The target is a thermonuclease family protein from Rhodobacterales, or possibly one domain of it.

Target sequence: MAARPSEAFFLRPRDYRVIDGDTFKVLAPPAARGERREEAFRIRLYSVNTPEKPKRRGSDETLRKAGIDPHANSPGRQASLLVKAICSGRALFVEPVQGDGGRIVDRYGRLLANVSISGAPGLNFNTERAYALGPYLVRRGYAHPMRGKELPPDVPYAIWQLNRSQKDSYEFTP

Starting minibinder: SLAEIIKIAAELTGNPKIILFVETVLEQEPTPEIRAELYMKLVKAGLADFLEKAMDAEEGSDKTYEEIAEEWKKEKAQ

Every structure and outcome here is a computer prediction, not a laboratory measurement.

## Candidate 1: Helices 1 and 3

Problem: Binder Y39, in helix 3, rests on target L81 and A85, while I8 and T13, in helix 1, make no lasting contact. Could I to K at position 8, T to S at 13 and Y to F at 39 tighten the predicted hold?

Solution: Yes, the modelled hold is far tighter, and this becomes the current lead. F39 keeps the same partners, and K8 and S13 stay off the target. Dropping a hydroxyl may suit this nonpolar patch, but the contacts don't explain the gain or single out a mutation.

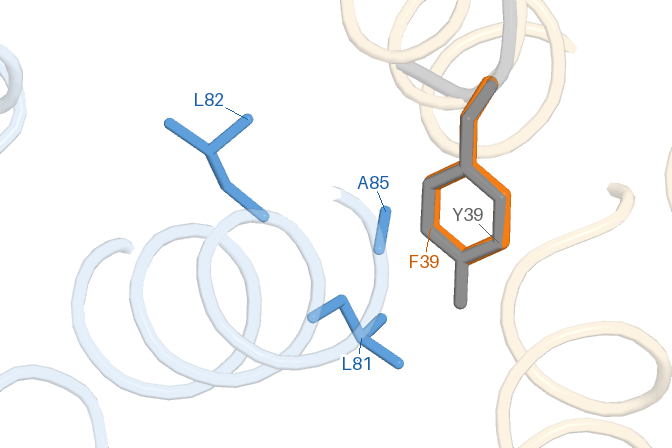
Y to F at position 39 near target L81, L82 and A85, with the old side chain gray, the new one orange and target residues blue. Dashes in these pictures mark polar contacts in a single prediction; a bond that most other predictions lack is treated as absent in the text.

## Candidate 2: Positions 33, 36, 39 and 59

Problem: Binder E33 touches target Y131, A36 grazes L82, F39 meets L81 and A85, and E59, in helix 4, salt-bridges R17. Does the binder bind better with E to Y at position 33, A to M at 36, F to W at 39 and E to Q at 59?

Solution: No, predicted binding is far worse. M36 packs against target L82 and A85, and W39 hydrogen-bonds to L81's backbone. However, Y33 loses contact, Q59 trades the salt bridge for a hydrogen bond, and binder D49 loses its hydrogen bond to target H71. Those losses may outweigh the additions.

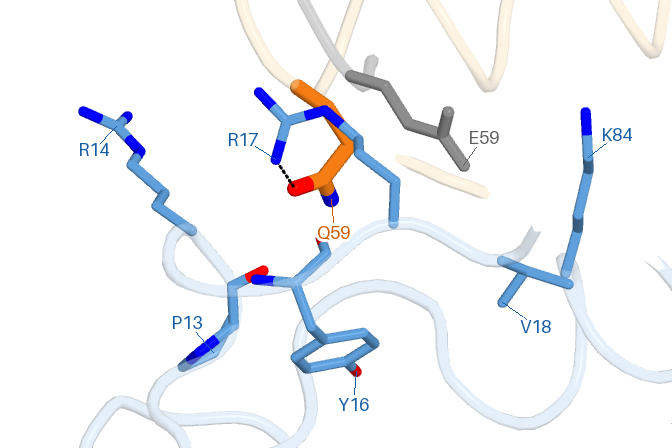
E to Q at position 59, around target Y16, R17, V18 and K84.

## Candidate 3: Along helix 3

Problem: Binder E33 touches target Y131, while F39, M40 and V43 cover the patch around L81 and L82. Are E to P at position 33, F to L at 39, M to E at 40 and V to K at 43 likely to make the binder stickier?

Solution: No, it is predicted to be far less sticky, with no reliable placement on the target. Burying charges against leucines is probably costly, and proline may disturb the helix.

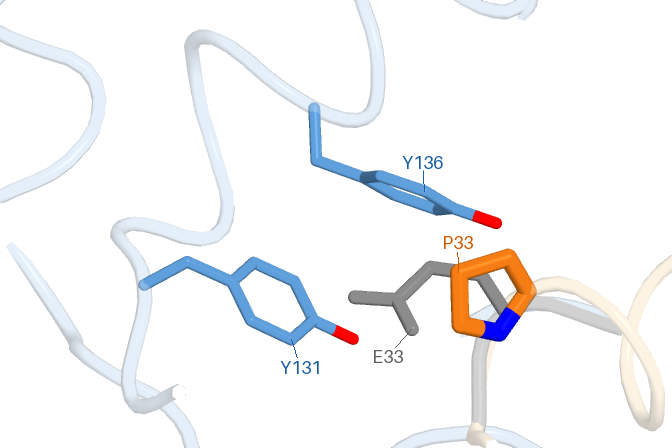
E to P at position 33, overlaid on the lead's pose beside target Y131 and Y136.

## Candidate 4: Acids and glycines

Problem: Binder E33 touches target Y131, E37 pairs with R140, A48 brushes R77, and D49 engages H71 and R77. Could E to D at position 33, E to L at 37, A to G at 48 and D to G at 49 tighten the hold?

Solution: No, the computed hold is looser, and the binder shifts. D33 takes over the bridge to target R140, L37 leans on that arginine, and the glycine backbones hydrogen-bond to D69 and H71. Target R77 loses its bridges to binder positions 49 and 52, a plausible cost, and glycines may also loosen helix 4.

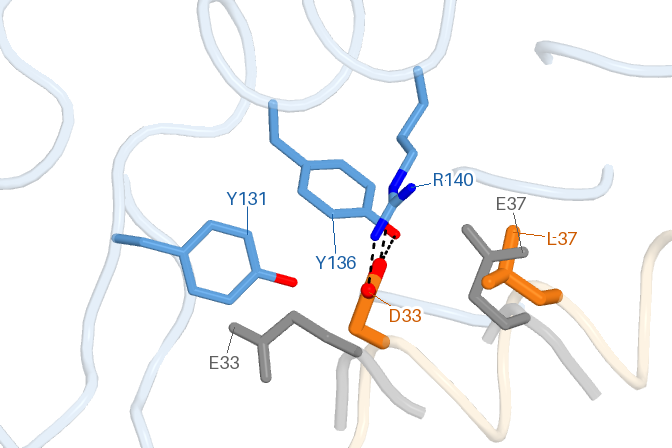
E to D at position 33 and E to L at 37, near target Y131, Y136 and R140.

## Candidate 5: Positions 39, 40 and 52

Problem: Binder F39 sits on target L81 and A85, M40 reaches Q78, L82 and Y142, and E52 bridges R56 and R77. Does binding improve with F to M at position 39, M to L at 40 and E to A at 52?

Solution: No, predicted binding is far worse, and no convincing complex emerges. Alanine cannot form salt bridges, and the other swaps, though still nonpolar, may fit the surface poorly.

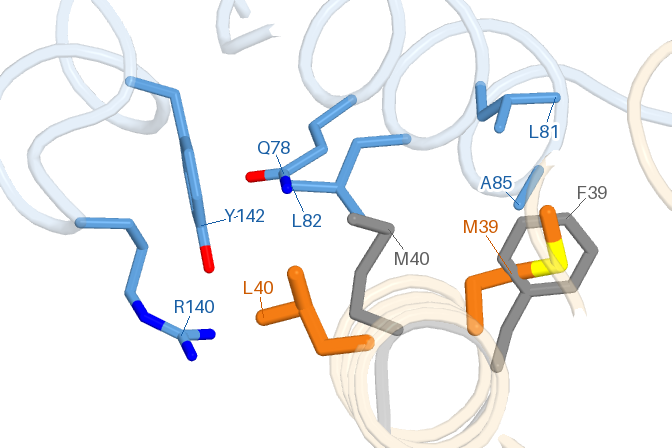
M to L at position 40 and F to M at 39, beside target L81, L82, A85 and Y142.

## Candidate 6: Positions 32, 33 and 59

Problem: Binder P32 touches target R90, E33 touches Y131, and E59 bridges R17. Are P to D at position 32, E to R at 33 and E to F at 59 likely to add stickiness?

Solution: No, predicted stickiness is about unchanged, so the lead stays. D32 bridges target R90, and F59 spreads over Y16, R17, K84 and S88. These gains may be offset by the lost R17 bridge and by binder R33 approaching the like charge of target R139.

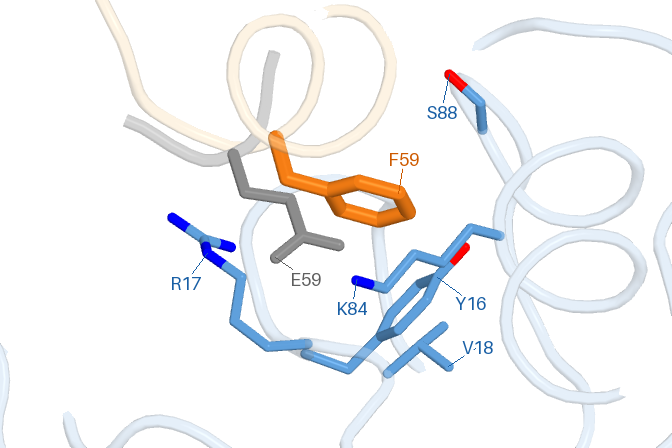
E to F at position 59, among target Y16, R17, K84 and S88.

## Candidate 7: Positions 2, 32, 40 and 43

Problem: Binder L2 rests on target A85, P32 on R90, M40 on L82 and its neighbors, and V43 on L81. Could L to R at position 2, P to Y at 32, M to Q at 40 and V to S at 43 give a tighter hold?

Solution: No, the predicted hold is far looser, and the binder's position becomes uncertain. Polar side chains at 2, 40 and 43 probably give up the benefit of shielding a greasy surface from water.

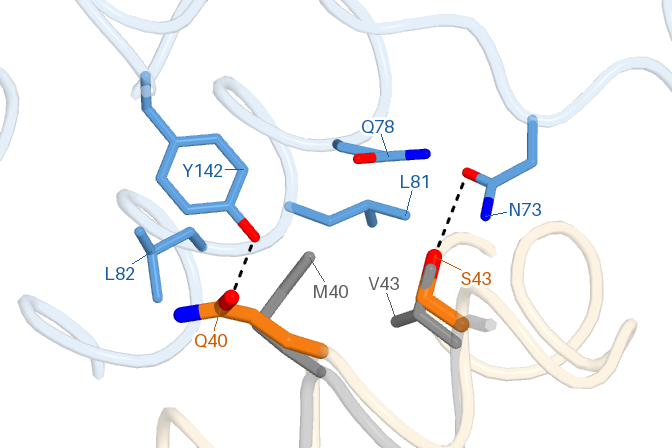
M to Q at position 40 and V to S at 43, near target Q78, L81, L82 and Y142.

## Candidate 8: Positions 32, 35, 59 and 64

Problem: Binder P32 touches target R90, R35 sits near that same positive charge, E59 bridges R17, and T64 lies in a loop without steady contact. Does the binder bind better with P to R at position 32, R to M at 35, E to D at 59 and T to S at 64?

Solution: Yes, predicted binding is better, and all four mutations enter the current lead. R32 lies against target I86, R90 and Y131 and hydrogen-bonds to the backbones of S118 and R129. D59 keeps a backbone hydrogen bond to R17 without the bridge, while M35 and S64 make no lasting contact. Arginine's reach may help, as may removing the charge at 35, although R32 itself now neighbors R90.

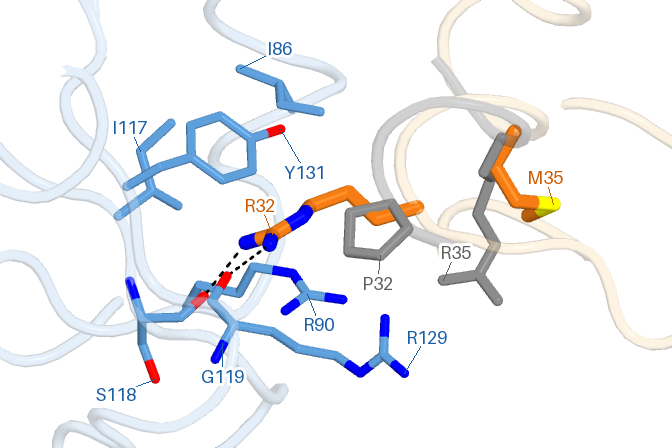
P to R at position 32 and R to M at 35, around target I86, R90, S118, R129 and Y131.

## Candidate 9: Positions 2, 33 and 39

Problem: Binder L2 meets target A85, E33 hydrogen-bonds to Y131, and F39 covers L81 and A85. Are L to A at position 2, E to F at 33 and F to D at 39 likely to make it stickier?

Solution: No, it is expected to be far less sticky, with no dependable pose. Aspartate on the nonpolar patch is a likely culprit, though A2 also offers less packing and F33 cannot make the hydrogen bond.

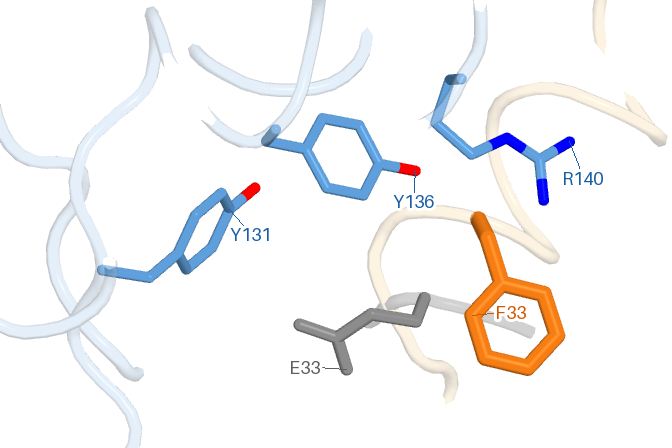
E to F at position 33, near target Y131, Y136 and R140.

## Candidate 10: Positions 32, 52 and 55

Problem: Binder R32 reaches the target backbone at S118 and R129, E52 bridges R56 and R77, and M55 lies on K84. Could R to E at position 32, E to D at 52 and M to V at 55 tighten the hold?

Solution: No, the modelled hold is looser. E32 bridges target R90 in place of the backbone bonds, V55 keeps K84, and the shorter D52 swaps R56 for K84. Binder M40 also loses target Y142, and D49 its hydrogen bond to H71, so the cost may be spread across the interface.

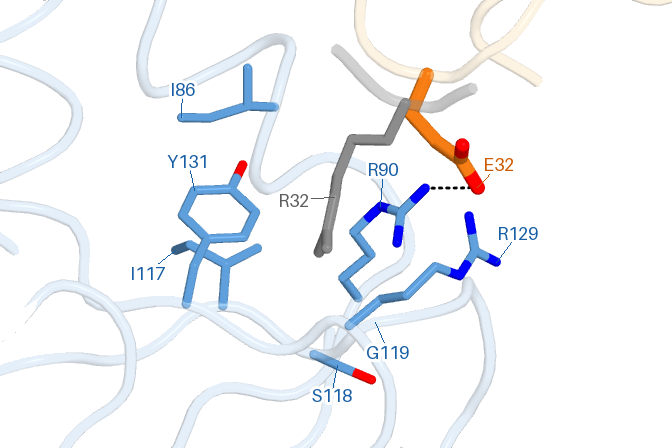
R to E at position 32, around target R90, S118, R129 and Y131.

## Candidate 11: Methionines and position 59

Problem: Binder M40 spans target Q78, L81, L82 and Y142, M55 touches K84, and D59 meets R17. Does binding improve with M to L at positions 40 and 55 and D to S at 59?

Solution: No, predicted binding is worse. L55 adds target A85 and S59 keeps R17, but L40 retains only L82 and Y142. Despite new salt bridges elsewhere, binder D49 again loses its bond to target H71. Branched leucine may lack the reach needed at 40.

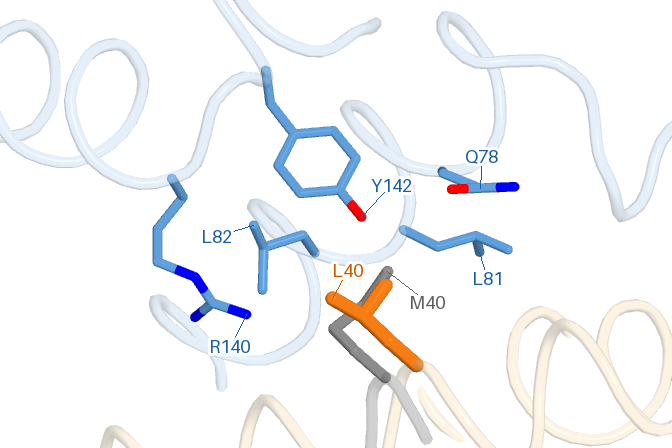
M to L at position 40, beside target Q78, L81, L82 and Y142.

## Candidate 12: Charge changes

Problem: Binder R32 nestles among target I86, R90 and Y131, K44 grazes Q78 and Y142, and D59 meets R17. Are R to D at position 32, K to E at 44 and D to N at 59 likely to add stickiness?

Solution: No, predicted stickiness is about the same, and the lead stays. D32 bridges target R90, E44 makes no steady contact, and N59 only brushes R17. Replacing repulsion with attraction may compensate for arginine's lost contacts, so R32 appears replaceable.

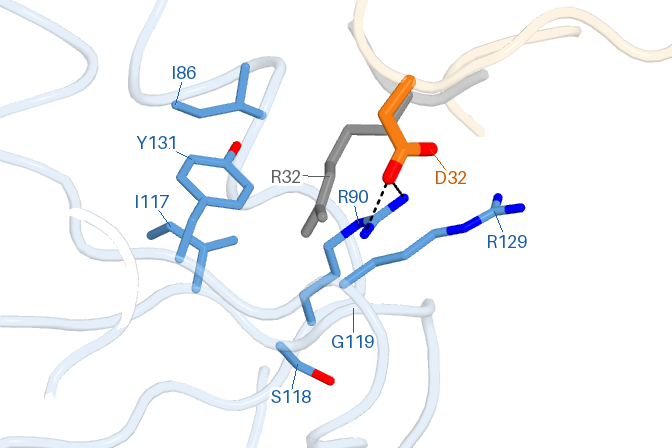
R to D at position 32, around target I86, R90 and Y131.

## Candidate 13: Both ends of helix 3

Problem: Binder R32 bonds to the target backbone at S118 and R129, V43 touches L81, and E37 and K44 skim R140 and Q78 respectively. Could R to Q at position 32, E to Q at 37, V to M at 43 and K to F at 44 tighten the hold?

Solution: No, the predicted hold is looser. Q32 hydrogen-bonds to target Y131 and I86's backbone, Q37 loses contact, and M43 and F44 both reach Q78. Crowding there is possible, but the contacts don't explain the decline.

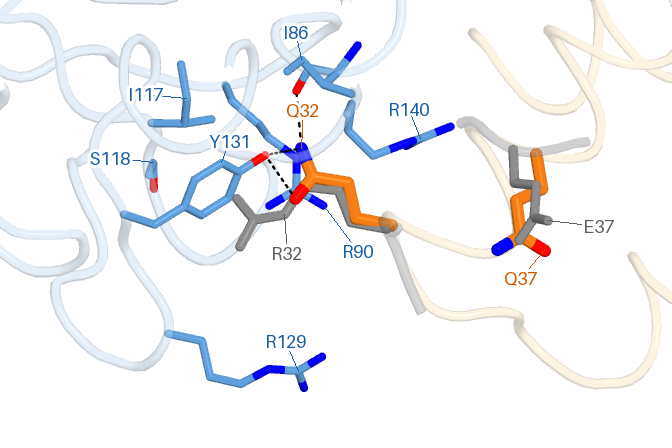
R to Q at position 32 and E to Q at 37, near target I86, R90, Y131 and R140.

## Candidate 14: Position 43 and helix 4

Problem: Binder V43 and A48 lie by target L81, E52 bridges R56 and R77, and D56 bridges K84. Does binding improve with V to L at position 43, A to Y at 48, E to F at 52 and D to L at 56?

Solution: No, predicted binding is far worse, without a credible docked position. Bulky, uncharged residues probably crowd this face while leaving the target's positive charges unpaired.

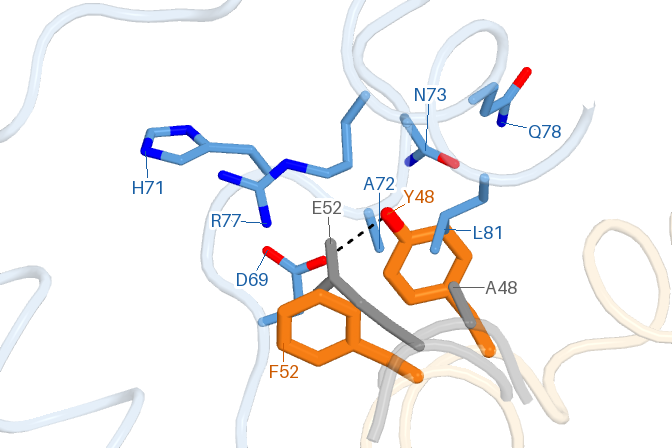
A to Y at position 48 and E to F at 52, near target H71, N73, R77 and L81.

## Candidate 15: Positions 33, 37 and 55

Problem: Binder E33 hydrogen-bonds to target Y131, E37 skims R140, and M55 rests on K84. Are E to K at position 33, E to Y at 37 and M to Y at 55 likely to make the binder stickier?

Solution: No, it is predicted to be far less sticky. Y55 adds contact with target R17 and a hydrogen bond to V18's backbone, but K33 and Y37 make no lasting contact. Removing both acids near target R140 may be the larger effect.

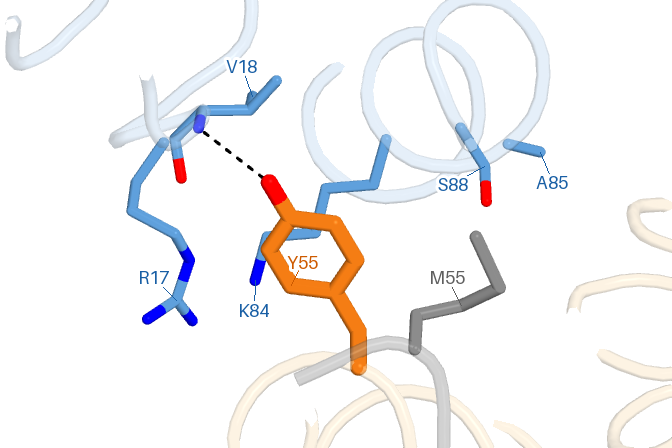
M to Y at position 55, beside target R17, V18 and K84.

## What the predictions favor

The best design is candidate 8, which includes candidate 1's mutations. It has a confidently modelled interface and is predicted to bind far better than the start.

Final sequence: SLAEIIKKAAELSGNPKIILFVETVLEQEPTREIMAELFMKLVKAGLADFLEKAMDAEDGSDKSYEEIAEEWKKEKAQ

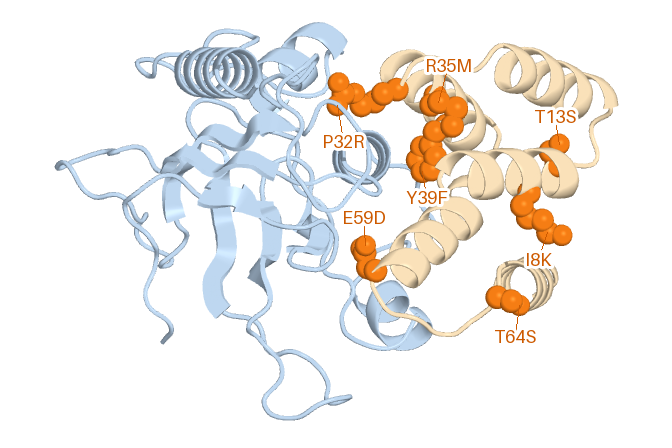
The final complex, with the target pale blue, the binder pale orange and side chains that differ from the start as orange spheres.

Mutations always came in groups, so preferences at single positions are inferences. The predictions favor a nonpolar center over the target's helical L81, L82 and A85: phenylalanine at binder position 39, flexible methionine at 40 and compact valine at 43, flanked by L2 and M55.

Around that center, they favor acids. Binder D49, E52 and D56 engage target H71, R56, R77 and K84, and E33 hydrogen-bonds to Y131. Position 32 can use arginine to reach the target's backbone or aspartate to pair with R90. Position 59 seems more tolerant, since its hydrogen bond to target R17 survives several side chains.

They disfavor polar or charged residues in the center, extra bulk around 43 and 48, and stripping the acids from positions 49, 52 and 56.